An arginine on a loop of the target, a DUF6916 family protein from Brevundimonas, lay within reach of both chains of this antibody Fv. Nearby helices and strands made up most of the site. All structures here were predicted, and the binding outcomes were computed from them rather than measured.

Target: MKLLAIQDFAAARNQTFDLTMGADTSMPLTLVEVKSLSPTLAPGTMRAPFSLMFRSQSAVVLPQKIYGLRNAVMGALQVFLVPVARDREGIVYQAVFN

Starting Fv: VH: EVQLQQSGPELVQPGASVKISCKTSGYSFTSHTTHWVKQSHGKSLEWIGGIETYNDKTSYKQSFKDKATLTVDKSSSTAYMELNSLTSEDSAVYYCATSDFDYWGQGTLVTVSA VL: DILLTQSPAILSVSPGERVSFSCRASQSIDVSLHWFQQRINGSPRLLIEYVDVRVSGIPSRFSGSGSGTDFTLTINSVESEDIADYYCQQVFSEPYTFGSGTKLEIK

Folding the sequences together gives this model.
Amino acid sequence: MKLLAIQDFAAARNQTFDLTMGADTSMPLTLVEVKSLSPTLAPGTMRAPFSLMFRSQSAVVLPQKIYGLRNAVMGALQVFLVPVARDREGIVYQAVFN
Amino acid sequence: EVQLQQSGPELVQPGASVKISCKTSGYSFTSHTTHWVKQSHGKSLEWIGGIETYNDKTSYKQSFKDKATLTVDKSSSTAYMELNSLTSEDSAVYYCATSDFDYWGQGTLVTVSA
Amino acid sequence: DILLTQSPAILSVSPGERVSFSCRASQSIDVSLHWFQQRINGSPRLLIEYVDVRVSGIPSRFSGSGSGTDFTLTINSVESEDIADYYCQQVFSEPYTFGSGTKLEIK
Repeated sequence: MKLLAIQDFAAARNQTFDLTMGADTSMPLTLVEVKSLSPTLAPGTMRAPFSLMFRSQSAVVLPQKIYGLRNAVMGALQVFLVPVARDREGIVYQAVFN
Repeated sequence: EVQLQQSGPELVQPGASVKISCKTSGYSFTSHTTHWVKQSHGKSLEWIGGIETYNDKTSYKQSFKDKATLTVDKSSSTAYMELNSLTSEDSAVYYCATSDFDYWGQGTLVTVSA
Repeated sequence: DILLTQSPAILSVSPGERVSFSCRASQSIDVSLHWFQQRINGSPRLLIEYVDVRVSGIPSRFSGSGSGTDFTLTINSVESEDIADYYCQQVFSEPYTFGSGTKLEIK
């Protein structure tokens, strides 16, 4: 099994990740920010923490939980999303990978 | 296309203040942190700080905490940096950049006259 | 603050040569290292993020490698348009810091 690295997401910046909402329903998210976080963990962790920001153009604010996402480059992912902002362009969600 | 357009050059007296603008056009202003970077003539780049556009949360390099103030105006997609109590050491080109440092403004030359 | 040491200060090479830029961090920064090009009178231009991810539009002759404390930017075959200053930057922890730069000259 390959661990997802910050480089994988950096290569997918500005791409669409389709969030699965139901059998025939998806919501497109755009990956708009890839940010390294300072590790507080001891050496030997499998991955340094990082933050992703996804933008939805929908007016609907999704509750924070784990969602299935699909992307043409990265395939299928399970991602915990937290809504962190709303503006005229939609909703921004944060995912943190540890 | 994302573009960051900065305000023009400033020639100012010691002790004055200056406020530099950075207007973003293109998609993602509200999804980003705006970073500010100083470059003195012939020297390397120095990160001043950043401001998250959604919540106005700021971070500063310690040496700039009493020198620089970062703000945003979401309605105009414009970030601002105010520099106070200017001295000759503040003469530099100042850049704004997006959160991933992938887009930069053209730079604003600030010259503090003797 | 994390210190980035770039060496050498100046590289002077002929067109078509392979050149490598060194950046060393004062502590491990994992892979949180970016490379920038700055041409005379220009703004910094992000070339490579997170050690080895080439930014869209950057020519394939640019590549990066390393992890932890030692990092390398490589230009496989130098072109005259590559005359510039090159900087590394860590984004591991605030305050973000840049190296002192390496100037590339073409003979």

Numbering is sequential along each chain. HC and LC mark the antibody's heavy and light chains, and unmarked residues are the target's. At the start, that arginine, R13, formed salt bridges with HC D100 and LC E49. Each trial built on the baseline, the best design so far.

## Trial 1: CDR-L1

With LC V31L + S32Y, computed binding went down. The leucine still touched Q7, while the tyrosine traded a hydrogen bond to S36 for wider packing and a bond to the A48 backbone. LC Y50 lost its bonds to the V34 and S36 backbone, perhaps crowded by the new ring.

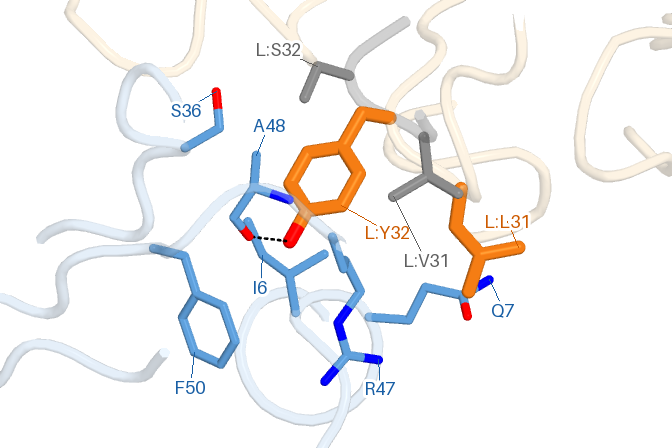
LC V31L + S32Y near Q7, S36 and A48, with old side chains gray, new ones orange and target residues blue. In every panel, a dashed line is a polar contact in that particular model; some don't hold up in repeat predictions, and the text doesn't count them.

## Trial 2: Two asparagines

HC Y27N + LC V53N lowered computed binding. HC position 27 made no steady contact either way. LC V53 had rested against Q7, A10 and A11, but asparagine kept only A11. A polar amide probably suited those alanine methyl groups less well.

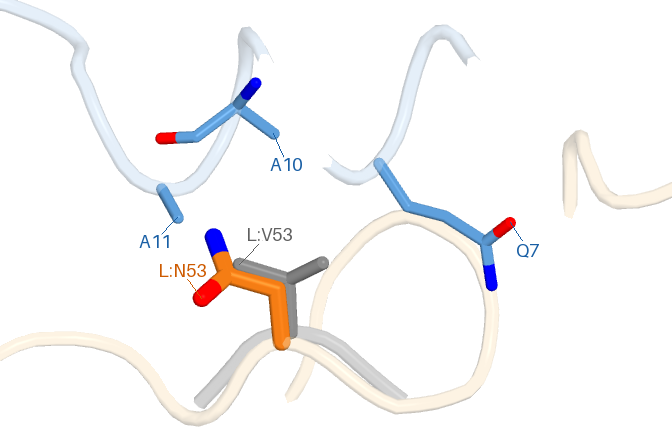
LC V53N beside Q7, A10 and A11.

## Trial 3: CDR-H1

After HC T30I + S31A, computed binding went up, and the pair entered the baseline. Isoleucine gave up hydrogen bonds to R55 and D87. Alanine settled against M53 and V92, where serine had only grazed the surface, and HC T33 gained a bond to K35. A small nonpolar group plausibly fitted this hydrophobic patch, though neither change was tested alone.

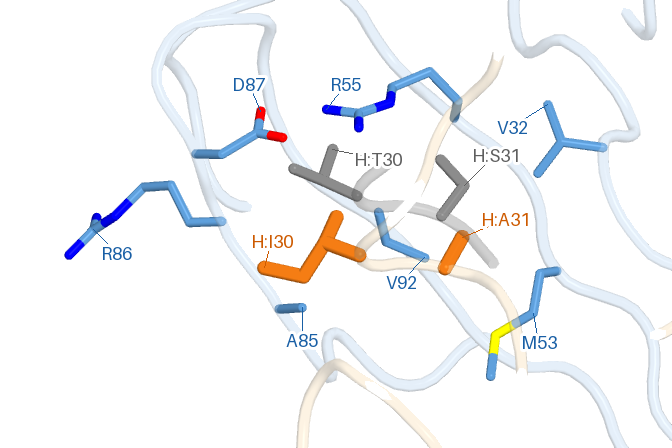
HC T30I + S31A near M53, R55, D87 and V92.

## Trial 4: CDR-H1 and CDR-L1

HC A31T + LC S32D sent computed binding sharply down. Threonine kept V92 but lost M53, and the HC E52 salt bridge to K35 disappeared. Aspartate preserved the hydrogen bond to S36. The branched threonine may have fitted poorly, or the added charge may have been costly.

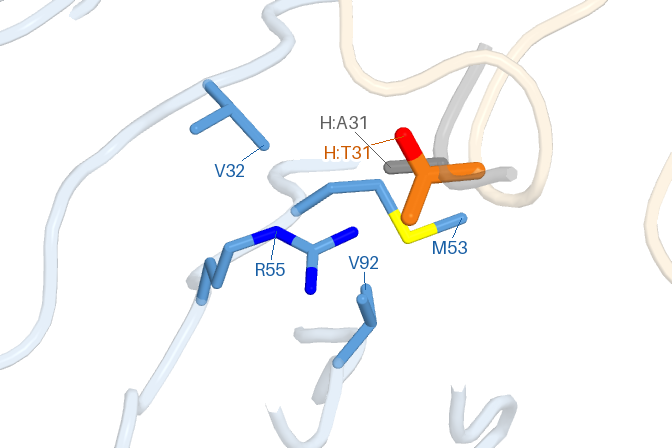
HC A31T among V32, M53, R55 and V92.

## Trial 5: Heavy-chain rings

With HC H32Y + Y54I, computed binding fell. The histidine had bonded to the V32 backbone and packed against V32 and E33, which tyrosine merely brushed. Isoleucine reached only A85, whereas HC Y54 had also covered M53 and V84. Both original rings seemed better shaped for these strands.

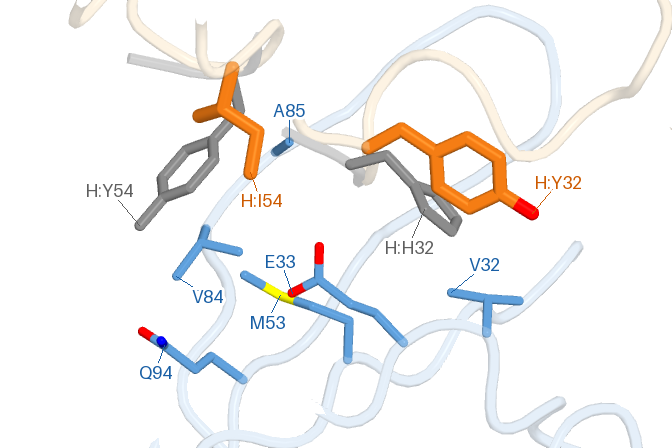
HC H32Y + Y54I near V32, E33, M53, V84 and A85.

## Trial 6: Framework and CDR-L3

LC E49M + S93T left computed binding about level and was not kept. Methionine replaced the salt bridge to R13 with packing, and threonine added a hydrogen bond to S38. Either the bridge mattered little or gains offset its loss.

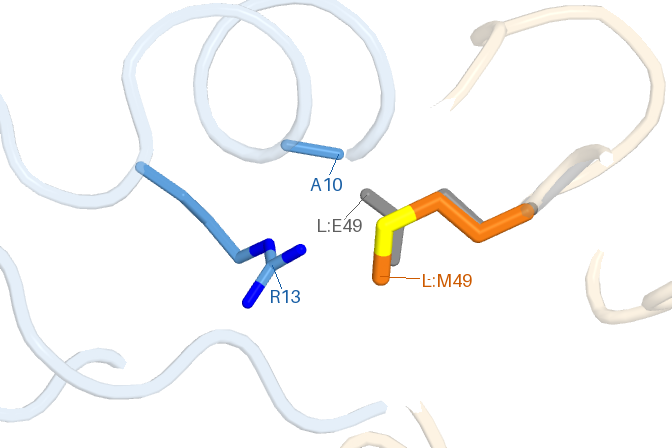
LC E49M beside A10 and R13.

## Trial 7: Both CDR3 loops

Under HC D100F + LC Y96M, computed binding dropped steeply. The aspartate had engaged R13 and the V34 backbone, while the tyrosine had skimmed K35 and S36. The variant could not be placed reliably on the target, so its contacts offered no explanation.

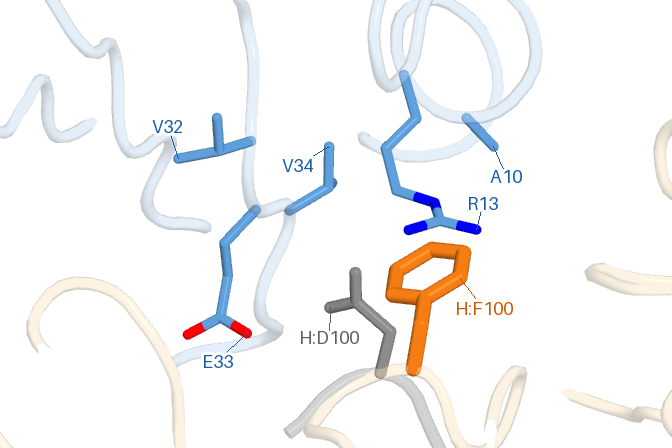
HC D100F near R13, E33 and V34.

## Trial 8: The periphery

HC D102Q + LC I29V raised computed binding and joined the baseline. Glutamine, like aspartate, scarcely reached R13, and LC position 29 still had no steady contact. HC S28 gained packing against V32, but the contacts did not clearly explain the improvement.

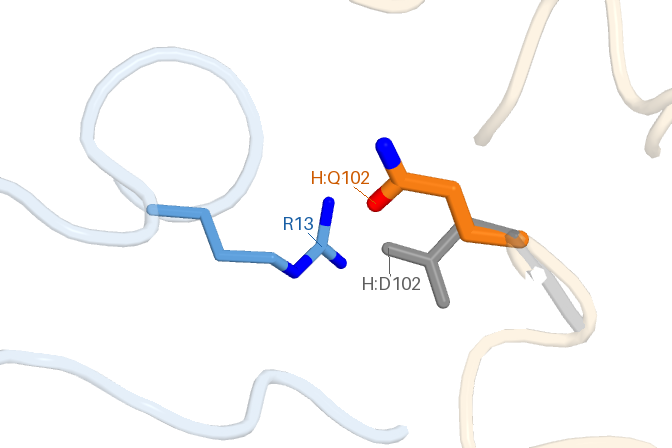
HC D102Q beside R13.

## Trial 9: CDR-H3 and CDR-L2

With HC D100P + LC D52T, computed binding went up again, and both changes were carried forward. Proline lost the salt bridge but stayed against R13, which now formed a hydrogen bond with HC Q102. LC position 52 remained marginal to Q7. Proline restricts the backbone and may have held CDR-H3 in a useful shape, though its share of the gain was not isolated.

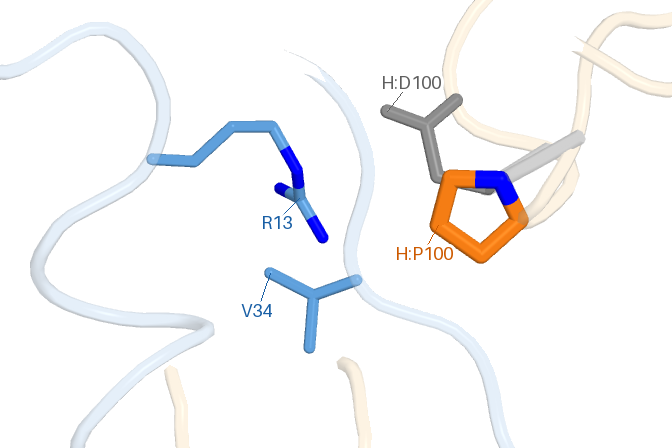
HC D100P near R13 and V34.

## Trial 10: CDR-L1 and CDR-L3

LC D30S + F92Y made little difference to computed binding, so the baseline stood. Serine lost the aspartate's contact with R47 and its bond to the A48 backbone. Tyrosine covered P39 and A48 as phenylalanine had, suggesting that either ring could serve.

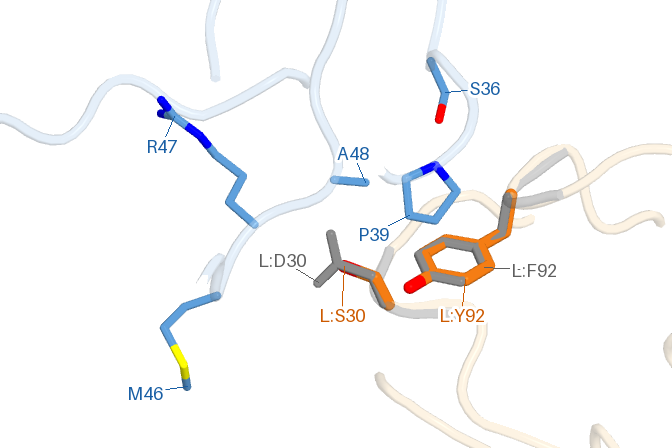
LC D30S + F92Y near P39, R47 and A48.

## Trial 11: CDR-H1 and CDR-H2

After HC I30T + T53V, computed binding held roughly steady, and neither change was kept. Threonine exchanged packing against A85 and D87 for a hydrogen bond to D87, while HC position 53 made no lasting contact. Restoring the original threonine cost little here, hinting that HC A31 mattered more in trial 3.

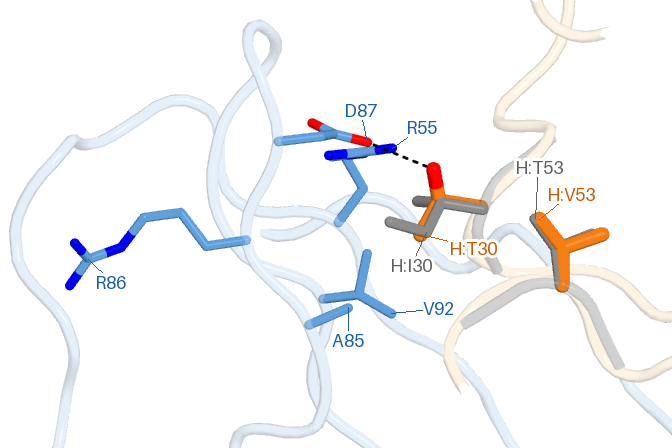
HC I30T + T53V with R55, A85 and D87.

## Trial 12: Replacing two rings

HC P100E + LC Y50Q left computed binding essentially unchanged, and the baseline stayed. Glutamate gave up proline's contact with R13 to lie against K35 and bond to the S36 backbone. Glutamine kept I6 and Q7 and bonded to S36, but lost the tyrosine's bonds to the target backbone. The new polar contacts may have compensated.

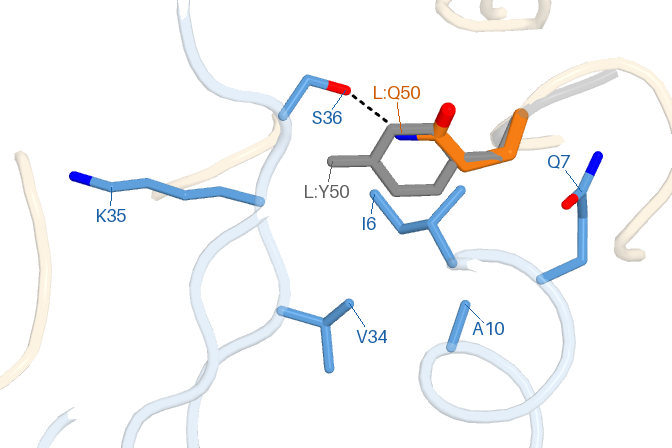
LC Y50Q near I6, Q7, V34, K35 and S36.

## Trial 13: Glycine and serine

With HC I30G + A31S, computed binding went far down. Both new residues formed hydrogen bonds to R55, and serine touched V32, but the pair's packing against A85, D87, M53 and V92 vanished. Polar bonds apparently could not replace it, and glycine may also have loosened the loop.

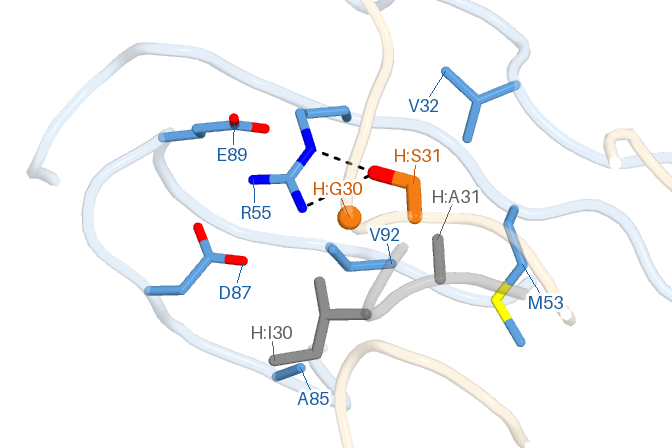
HC I30G + A31S near M53, R55, A85 and V92.

## Trial 14: Two isoleucines

HC A31I + LC Y50I brought a large fall in computed binding. HC I31 touched V32 and V92 but not M53, and neighboring HC H32 lost its hold on V32, possibly displaced by the extra bulk. LC I50, lacking a polar side chain, kept I6 and Q7 but lost V34, K35 and S36. Either change could have contributed.

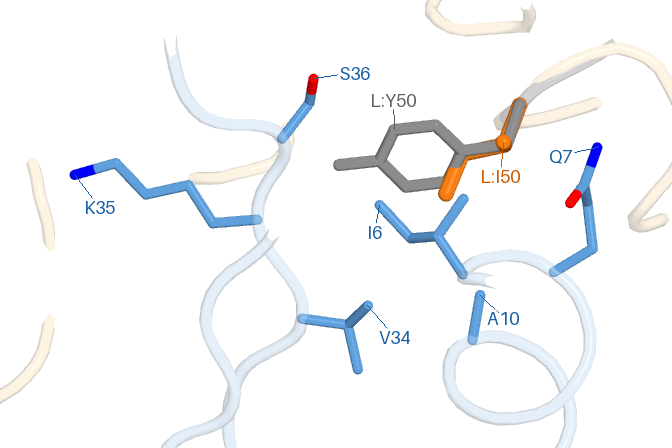
LC Y50I near I6, Q7, V34, K35 and S36.

## Trial 15: Arginine and isoleucine

HC I30R + A31I also drove computed binding sharply down. Arginine retained D87 but lost A85. Isoleucine again missed M53, and HC H32 again lost packing against V32. The repeated pattern suggested that HC position 31 had little room to spare.

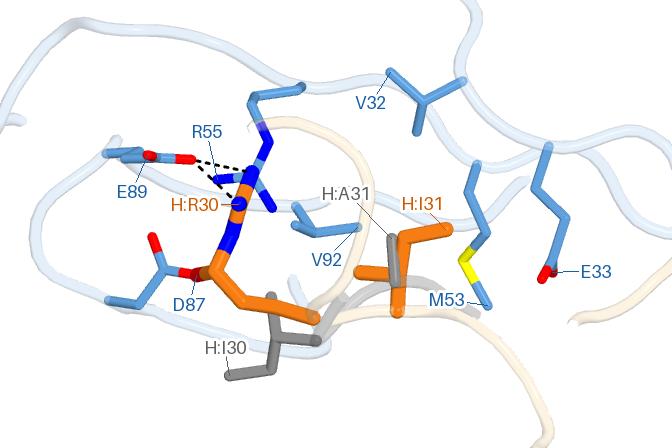
HC I30R + A31I near V32, M53, D87 and V92.

## What the predictions favored

The best design was the baseline from trial 9, carrying HC T30I + S31A + D100P + D102Q and LC I29V + D52T. Its computed binding was far above the start's, and its interface was confidently predicted.

Final Fv: VH: EVQLQQSGPELVQPGASVKISCKTSGYSFIAHTTHWVKQSHGKSLEWIGGIETYNDKTSYKQSFKDKATLTVDKSSSTAYMELNSLTSEDSAVYYCATSPFQYWGQGTLVTVSA VL: DILLTQSPAILSVSPGERVSFSCRASQSVDVSLHWFQQRINGSPRLLIEYVTVRVSGIPSRFSGSGSGTDFTLTINSVESEDIADYYCQQVFSEPYTFGSGTKLEIK

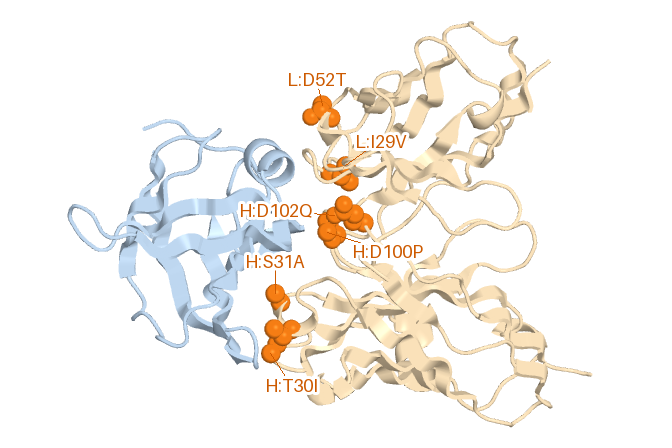
The final complex, with the target pale blue, the binder pale orange and side chains that differ from the start as orange spheres.

The predictions most consistently favored a small nonpolar alanine at HC position 31, against M53 and V92. Around it they favored HC H32 on V32 and E33, and aromatic HC Y54 across M53, V84 and A85. HC position 30 accepted isoleucine or threonine, while HC T33 and HC E52 supplied polar partners for K35.

Near R13, neutral HC P100 and HC Q102 served well, with LC E49 providing a salt bridge. Along the helix at I6 to A11, the predictions favored nonpolar LC V53 and an LC position 50 able both to pack and to form side-chain hydrogen bonds. Small LC S32 beside S36 and an aromatic LC position 92 over P39 completed the interface.

Because changes came in pairs, single-position preferences remained inferences. The predictions argued most strongly against polar or branched residues at HC position 31. They also cautioned against phenylalanine at HC position 100, tyrosine or aspartate at LC position 32, and swapping nonpolar packing at LC position 53 for a polar amide.